# Editing a minibinder against a bacterial inorganic pyrophosphatase

The binder covered a patch of helices and neighbouring loops on inorganic pyrophosphatase from a Chitinophagaceae bacterium, a surface mixing charged, polar and nonpolar side chains. The 76-residue minibinder faced it with its second and third helices.

Target sequence: MTTVQHPWHGVQTGNDAPATVNAIIEIPKGARAKYEVDKATGLLKMDRVIYSSFQYPVNYGFIPKTLGQDNDPLDILVLCSQSIQSLCLVEANVIGNMQMIDQGQQDDKIIAVAKHDPSVNHIARMEELPNHFLLELKNFFEQYKVLENKKVEIDNFQDQCIAFRIIQEAITAYQKTFKK

Starting binder: MSDEERLEELVRRLDEADDPEEILRLKNQLQTVLHRLIREAEEAGDEERYERLVARAERENERAYRRYRRARERRQ

Backbone model:
Amino acid sequence: MTTVQHPWHGVQTGNDAPATVNAIIEIPKGARAKYEVDKATGLLKMDRVIYSSFQYPVNYGFIPKTLGQDNDPLDILVLCSQSIQSLCLVEANVIGNMQMIDQGQQDDKIIAVAKHDPSVNHIARMEELPNHFLLELKNFFEQYKVLENKKVEIDNFQDQCIAFRIIQEAITAYQKTFKK
Amino acid sequence: MSDEERLEELVRRLDEADDPEEILRLKNQLQTVLHRLIREAEEAGDEERYERLVARAERENERAYRRYRRARERRQ
């Protein structure tokens, strides 16, 4: 019997990691609710509806078989012309990292483009993104928790090579923690 | 084929490639091999090799990107 695989533990990071990774989308671009994969069940869980004036500016998910410093899988933002459905596996080309401080903890969000979307797949590094788009990301992540009295600061946007090292470290941390 | 041999093969193929999609694919494959070598150096405690490989990964990535941009612009 073929079993259904947990999206975090049962999906490969990708043969061309860290430059190209598999991403599991949790929150589609444009969503007004925060969805996340429940660690215990592997099901998509609606965490909460966010304040009504906010919509996610980008598809948001995680990189399977990675472990970040917060004991969760490494987060990834996937640029695409389309909203990508929750639990969709998408191949993404990594172009950089958004480093943020969330309630005193460093939190990295990998920035990538959908490999199979020709409208974005030519973008090969962060400098090709419009500054306005980077400001929209910063504003969204800094502001969407303000009414919950939670402090988020965006520290820096980092280049592709830094992102590759973050991903490789998260792959290694996963392997050491879960051993296969 | 060793990762060191594959690294040099990928560099050679990048130097010869003219198609922007092929250049981007090779650029990404090169970084995969380099980051595998970087991990091996880190696990071995070989700090000098680690630093050389990190610097090489940055140089090769920048060089491949500039070649990719030129090829992409010519395609337009």

All structures and outcomes here were computed, not measured. Each round edited the parent sequence, meaning the best design so far. Residues belong to the binder unless marked as the target's.

1. With N28R+I38M+E58R, the modelled interface improved. On helix 2, R28 kept the contact with target A19 and also reached target N93. On helix 3, the charge reversal at 58 traded a salt bridge with target R165 for one with target D159, still resting against target C161. M38, like the isoleucine before it, made no lasting contact. The longer arginines plausibly supplied the gain, and all three edits entered the parent sequence.

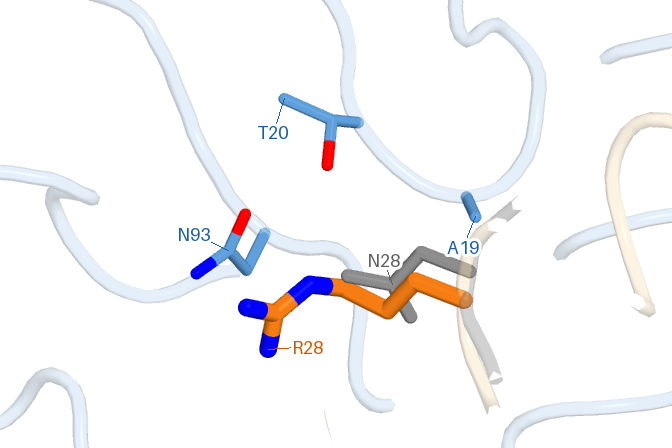
N28R beside target A19, T20 and N93, with the old side chain gray, the new one orange and target residues blue. In every panel, a dashed line is a polar contact in that particular model; the discussion ignores those that don't recur across predictions.

2. R39P+V54Y+N61F gave much lower predicted affinity. F61 lay against target C161 and F164 but could not replace the asparagine's hydrogen bond to target Q160. Y54 touched target C161 instead of R165. P39 contacted target Q168, but proline lacks a backbone amide hydrogen and may have strained helix 2. The parent sequence stayed.

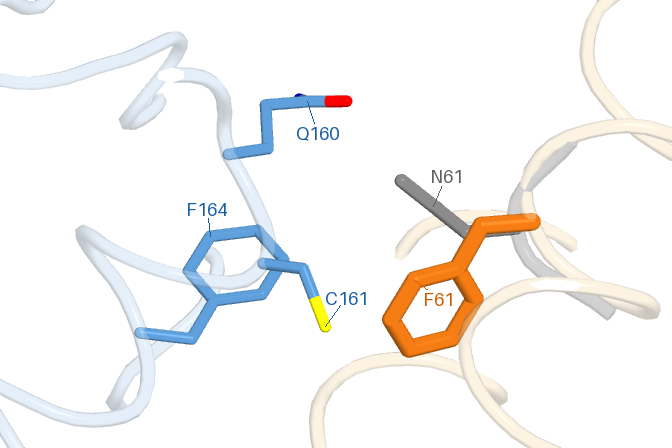
N61F with target Q160, C161 and F164.

3. R58W+E62W+R72T was computed to be highly unfavorable and was discarded. No reliable binding pose emerged. The original side chains had formed salt bridges with target D159, R125 and E128, respectively, so the edits probably stripped helix 3 of its charge complementarity.

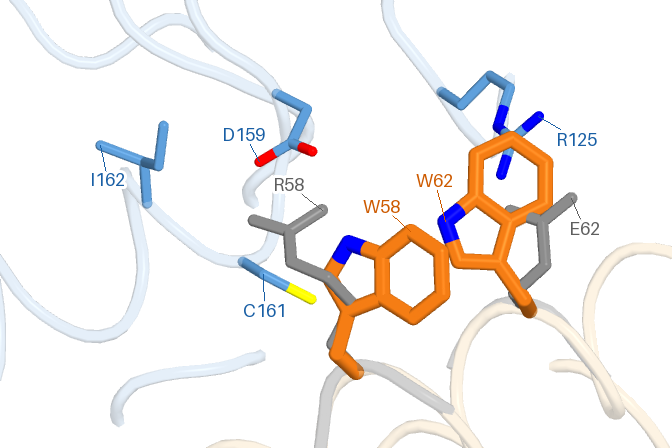
R58W and E62W laid onto the earlier design's pose, near target R125, D159, C161 and I162.

4. L24F+V54I+R58S was expected to hurt badly, leaving the parent sequence unchanged. The binder could not be placed with confidence. L24 had only grazed the target's N121–A124 loop, and V54 had leaned on target R165. Serine is too short and uncharged to replace R58's salt bridge, which is one possible cause.

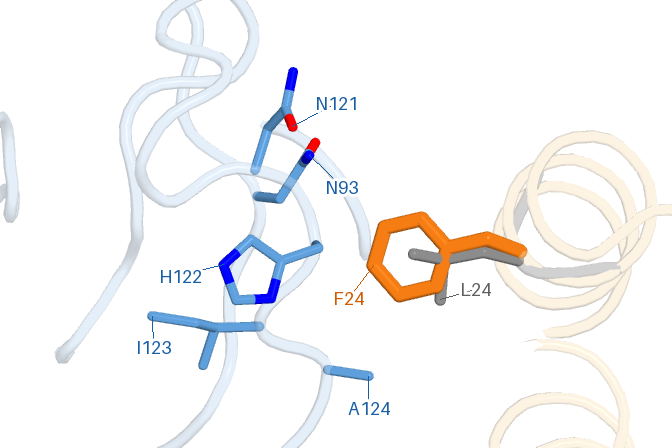
L24F laid onto the earlier design's pose, beside target N93 and N121–A124.

5. L30I+H35M+R39A+V54F raised predicted affinity. Where valine had touched only target R165, F54 also covered target C161 and I162. Flexible M35 kept the histidine's contacts with target P18 and F164 and added Q168, which A39 now also met. Elsewhere, M38 settled against target R165 and Y50 hydrogen-bonded to target E169, while position 30 remained outside the interface. Fuller nonpolar packing along this target helix was the likely benefit, and the four edits were carried forward together.

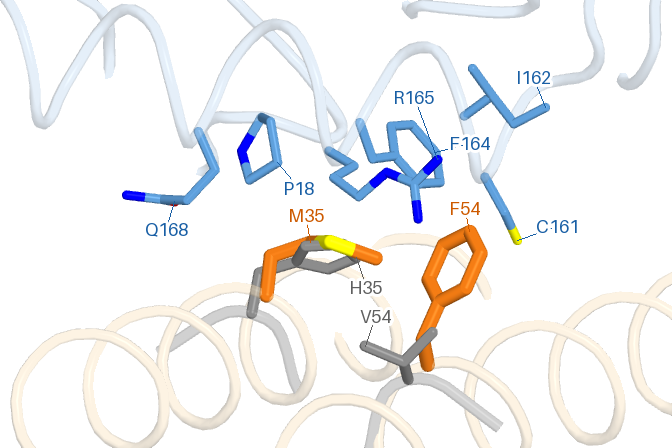
H35M and V54F with target P18, C161, I162, F164, R165 and Q168.

6. After M35N+R58A+R72M, the modelled interface deteriorated sharply, and the variant was dropped. Its pose was too uncertain to interpret. The edits put a short polar group where methionine had packed and removed the positive charges facing target D159 and E128; any of these could have mattered.

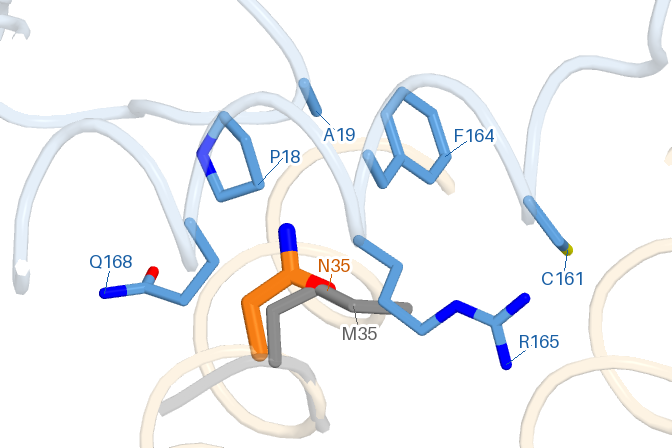
M35N laid onto the earlier design's pose, near target P18, F164 and Q168.

7. Predicted affinity was far lower for F54L+R58A+E62R+Y65D, so the parent sequence stood. Again there was no dependable pose. Besides shrinking 54 and 58, the edits placed arginine where E62 had paired with target R125, and aspartate where Y65 had hydrogen-bonded to target E128. Both invited repulsion between like charges.

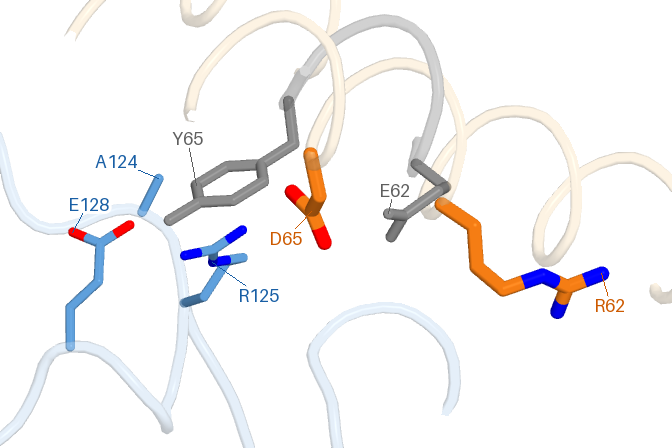
Y65D and E62R with target A124, R125 and E128.

8. R28K+Q31L+R58L+Y65D was computed to be unfavorable and was not kept. D65 gave up the tyrosine's packing on target A124, R125 and E128 and sat near the acidic target E127 and D159. L58 lost the salt bridge, and K28 no longer reached target N93. L31 added target C161 to its F164 contact, apparently too little to compensate.

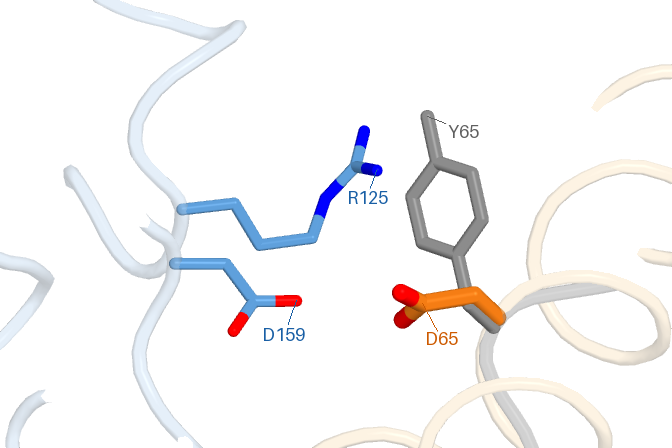
Y65D near target R125 and D159, with the old binder laid onto the new pose.

9. R28N+M35Y+R58E+N61A made the modelled interface much worse and was set aside. Restoring the starting residues at 28 and 58 forfeited the contacts with target N93 and D159. A61 lost the hydrogen bond to target Q160, though its backbone bonded to target R125. Y35 hydrogen-bonded to the backbone of target C161, but M38 and Y50 lost their contacts, suggesting that the ring disturbed its neighbours.

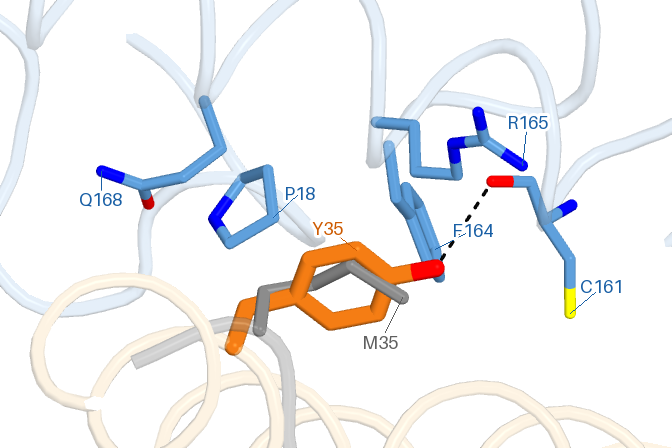
M35Y with target P18, C161, F164, R165 and Q168.

10. M35A+F54L+R72N was expected to hurt considerably, and the parent sequence was retained. All three side chains became smaller. A35 kept only target F164, and L54 only target I162. N72 lost both the salt bridge with target E128 and the hydrogen bond to the backbone of target H122. E42 gained a salt bridge with target R165 but also approached the like-charged target E169. Reach and bulk seemed to matter at these positions.

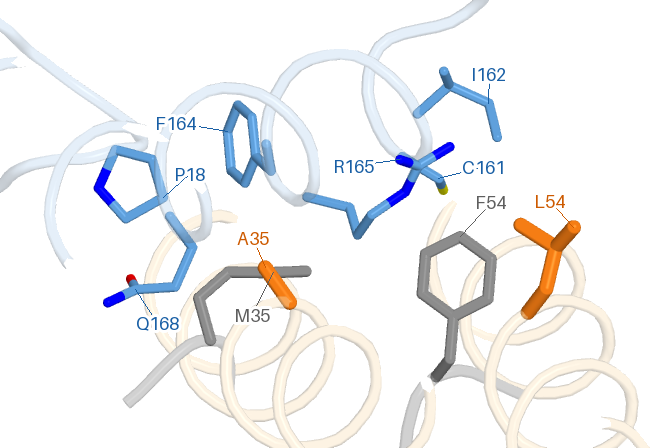
M35A and F54L with target P18, C161, I162, F164, R165 and Q168.

11. With R28H+Y65H+Y68W, predicted affinity fell, and none of the edits was adopted. H28 exchanged target N93 for a hydrogen bond to target T20. H65 bonded to target R125 but left A124 and E128. W68 lay against target H122 and A124 without the tyrosine's hydrogen bond to the H122 backbone. Unedited R72 also lost its contacts, a reminder that an edit's cost can appear at a neighbour.

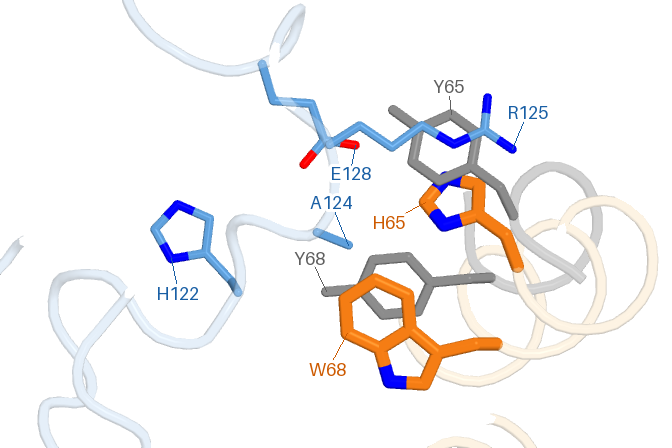
Y65H and Y68W with target H122, A124, R125 and E128.

12. The modelled interface deteriorated severely with T32I+M35W+F54I+N61A, which was rejected. No credible pose was found. The edits removed the side-chain groups available for hydrogen bonding to the backbone of target D16 and to target Q160, and reshaped both main nonpolar contacts. Without a structure, the cause could not be narrowed further.

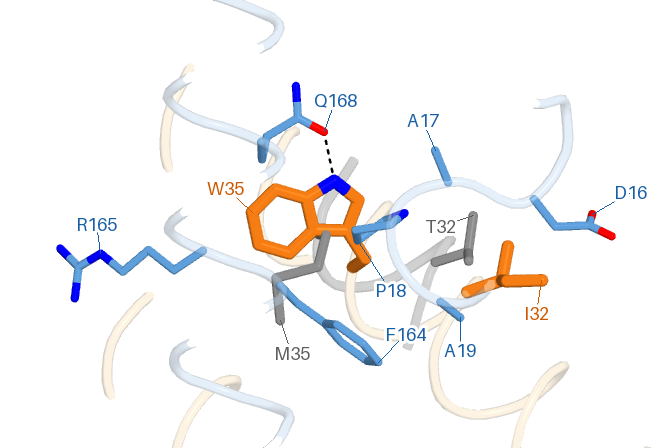
M35W and T32I near target D16–A19, F164, R165 and Q168.

13. K27A+R28N+F54Y+E62L lowered predicted affinity and did not replace the parent sequence. A27 lost the hydrogen bond to target Q160, N28 fell short of target N93, and L62 merely brushed its former salt-bridge partner, target R125. Y54 retained target C161 and R165 but not I162, and Y50 released target E169. The added hydroxyl may have fitted this partly nonpolar site less well.

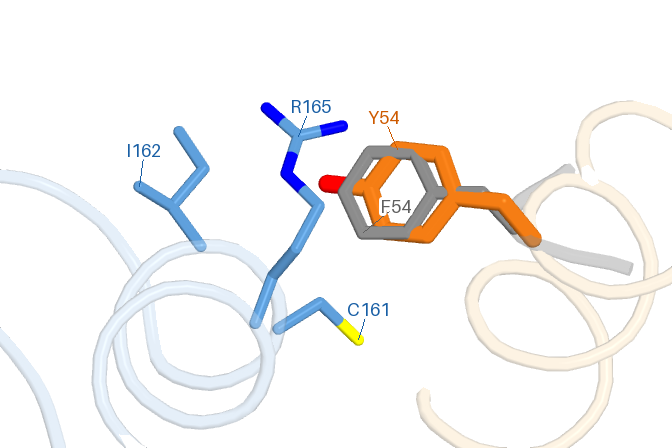
F54Y with target C161, I162 and R165.

14. R28Q+A39R+Y68V was computed to be strongly unfavorable and went no further. Q28 touched only target A19, and V68 lost the tyrosine's hold on target H122 and A124. R39 still met target Q168, but M35 lost that contact and M38 left target R165, perhaps because the larger residue crowded the end of the interface.

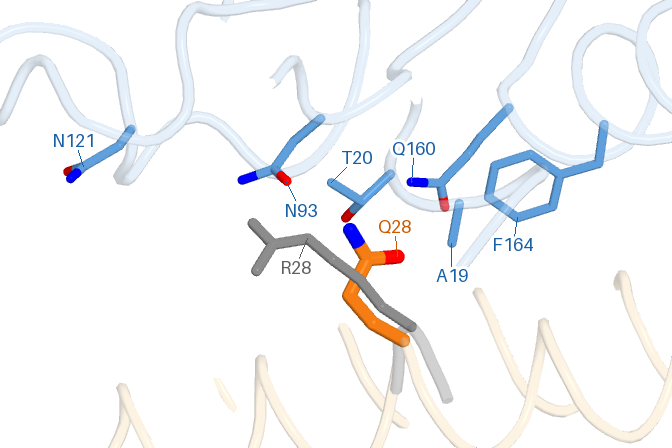
R28Q with target A19, T20, N93, N121, Q160 and F164.

15. Q31M+A39I+Y65H+Y68I was expected to hurt, so the parent sequence remained. M31 and I39 simply preserved contacts with target F164 and Q168. H65 hydrogen-bonded to target Q160 instead of E128, and I68 barely reached target A124, losing the bond to the H122 backbone. M38 and Y50 also disengaged. As in round 11, substitutes did not reproduce the two tyrosines' contacts.

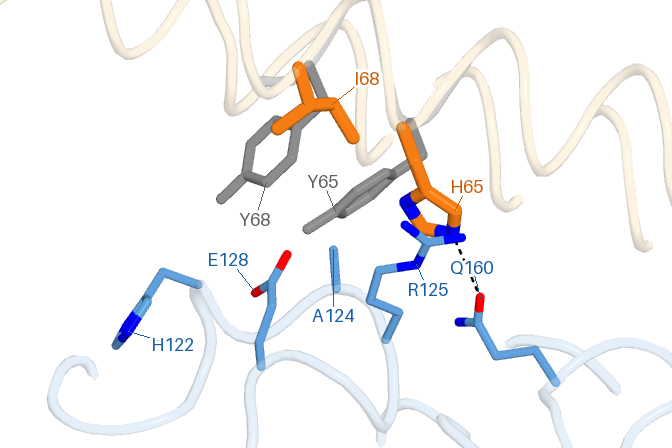
Y65H and Y68I with target H122, A124, R125, E128 and Q160.

16. For K27Y+M35Y+F54D+R58L, predicted affinity was lower, and the edits were left behind. Y27 preserved the hydrogen bond to target Q160, and Y35 again bonded to the backbone of target C161 while M38 and Y50 lost contact. D54 formed a salt bridge with target R165 at the expense of packing on C161 and I162, and L58 could not pair with target D159. New polar contacts apparently did not repay these losses.

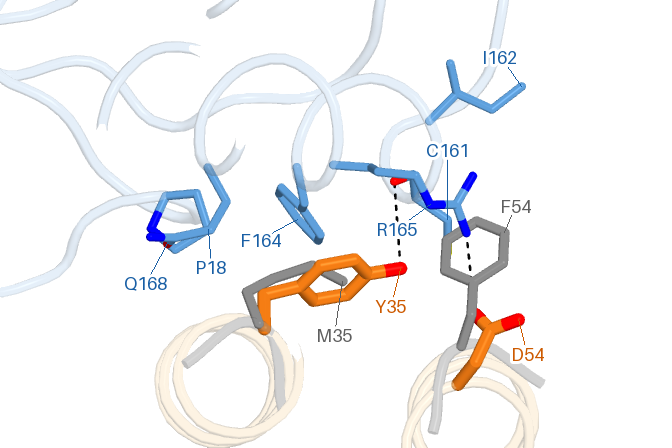
M35Y and F54D with target P18, C161, I162, F164, R165 and Q168.

The best design overall came from round 5 and carried N28R+L30I+H35M+I38M+R39A+V54F+E58R. Its interface was modelled with confidence, and its predicted affinity was far higher than that of the starting binder.

Final binder: MSDEERLEELVRRLDEADDPEEILRLKRQIQTVLMRLMAEAEEAGDEERYERLFARARRENERAYRRYRRARERRQ

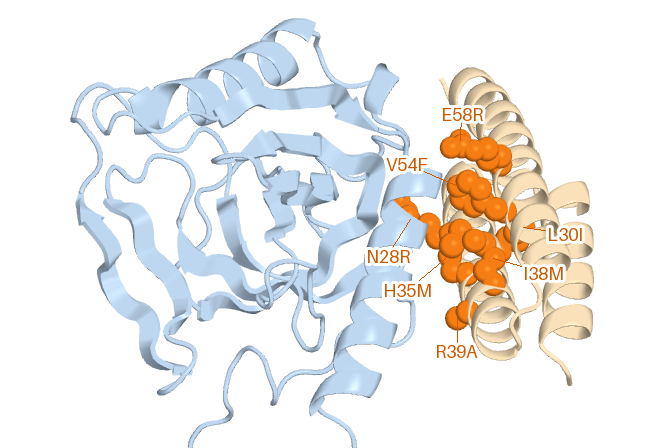
The final complex, with the target pale blue, the binder pale orange and side chains that differ from the start as orange spheres.

Because edits always came in groups, preferences at single positions remain inferences. The predictions favored nonpolar packing along the target helix spanning C161 to Q168: methionine at 35, phenylalanine at 54, M38 against target R165 and a small residue at 39. Around that patch they favored matched charges, with R58 facing target D159, E62 facing target R125 and R72 facing target E128. They also favored a long arginine at 28 reaching target N93, tyrosines at 65 and 68 over the target's H122–E128 stretch, and hydrogen bonds from K27 and N61 to target Q160, from T32 to the target D16 backbone and from Y50 to target E169.

Every variant that replaced R58 fared worse in the predictions. They also argued against shrinking 35 or 54, large rings at 35, an acid at 65, a positive charge at 62 and proline within helix 2.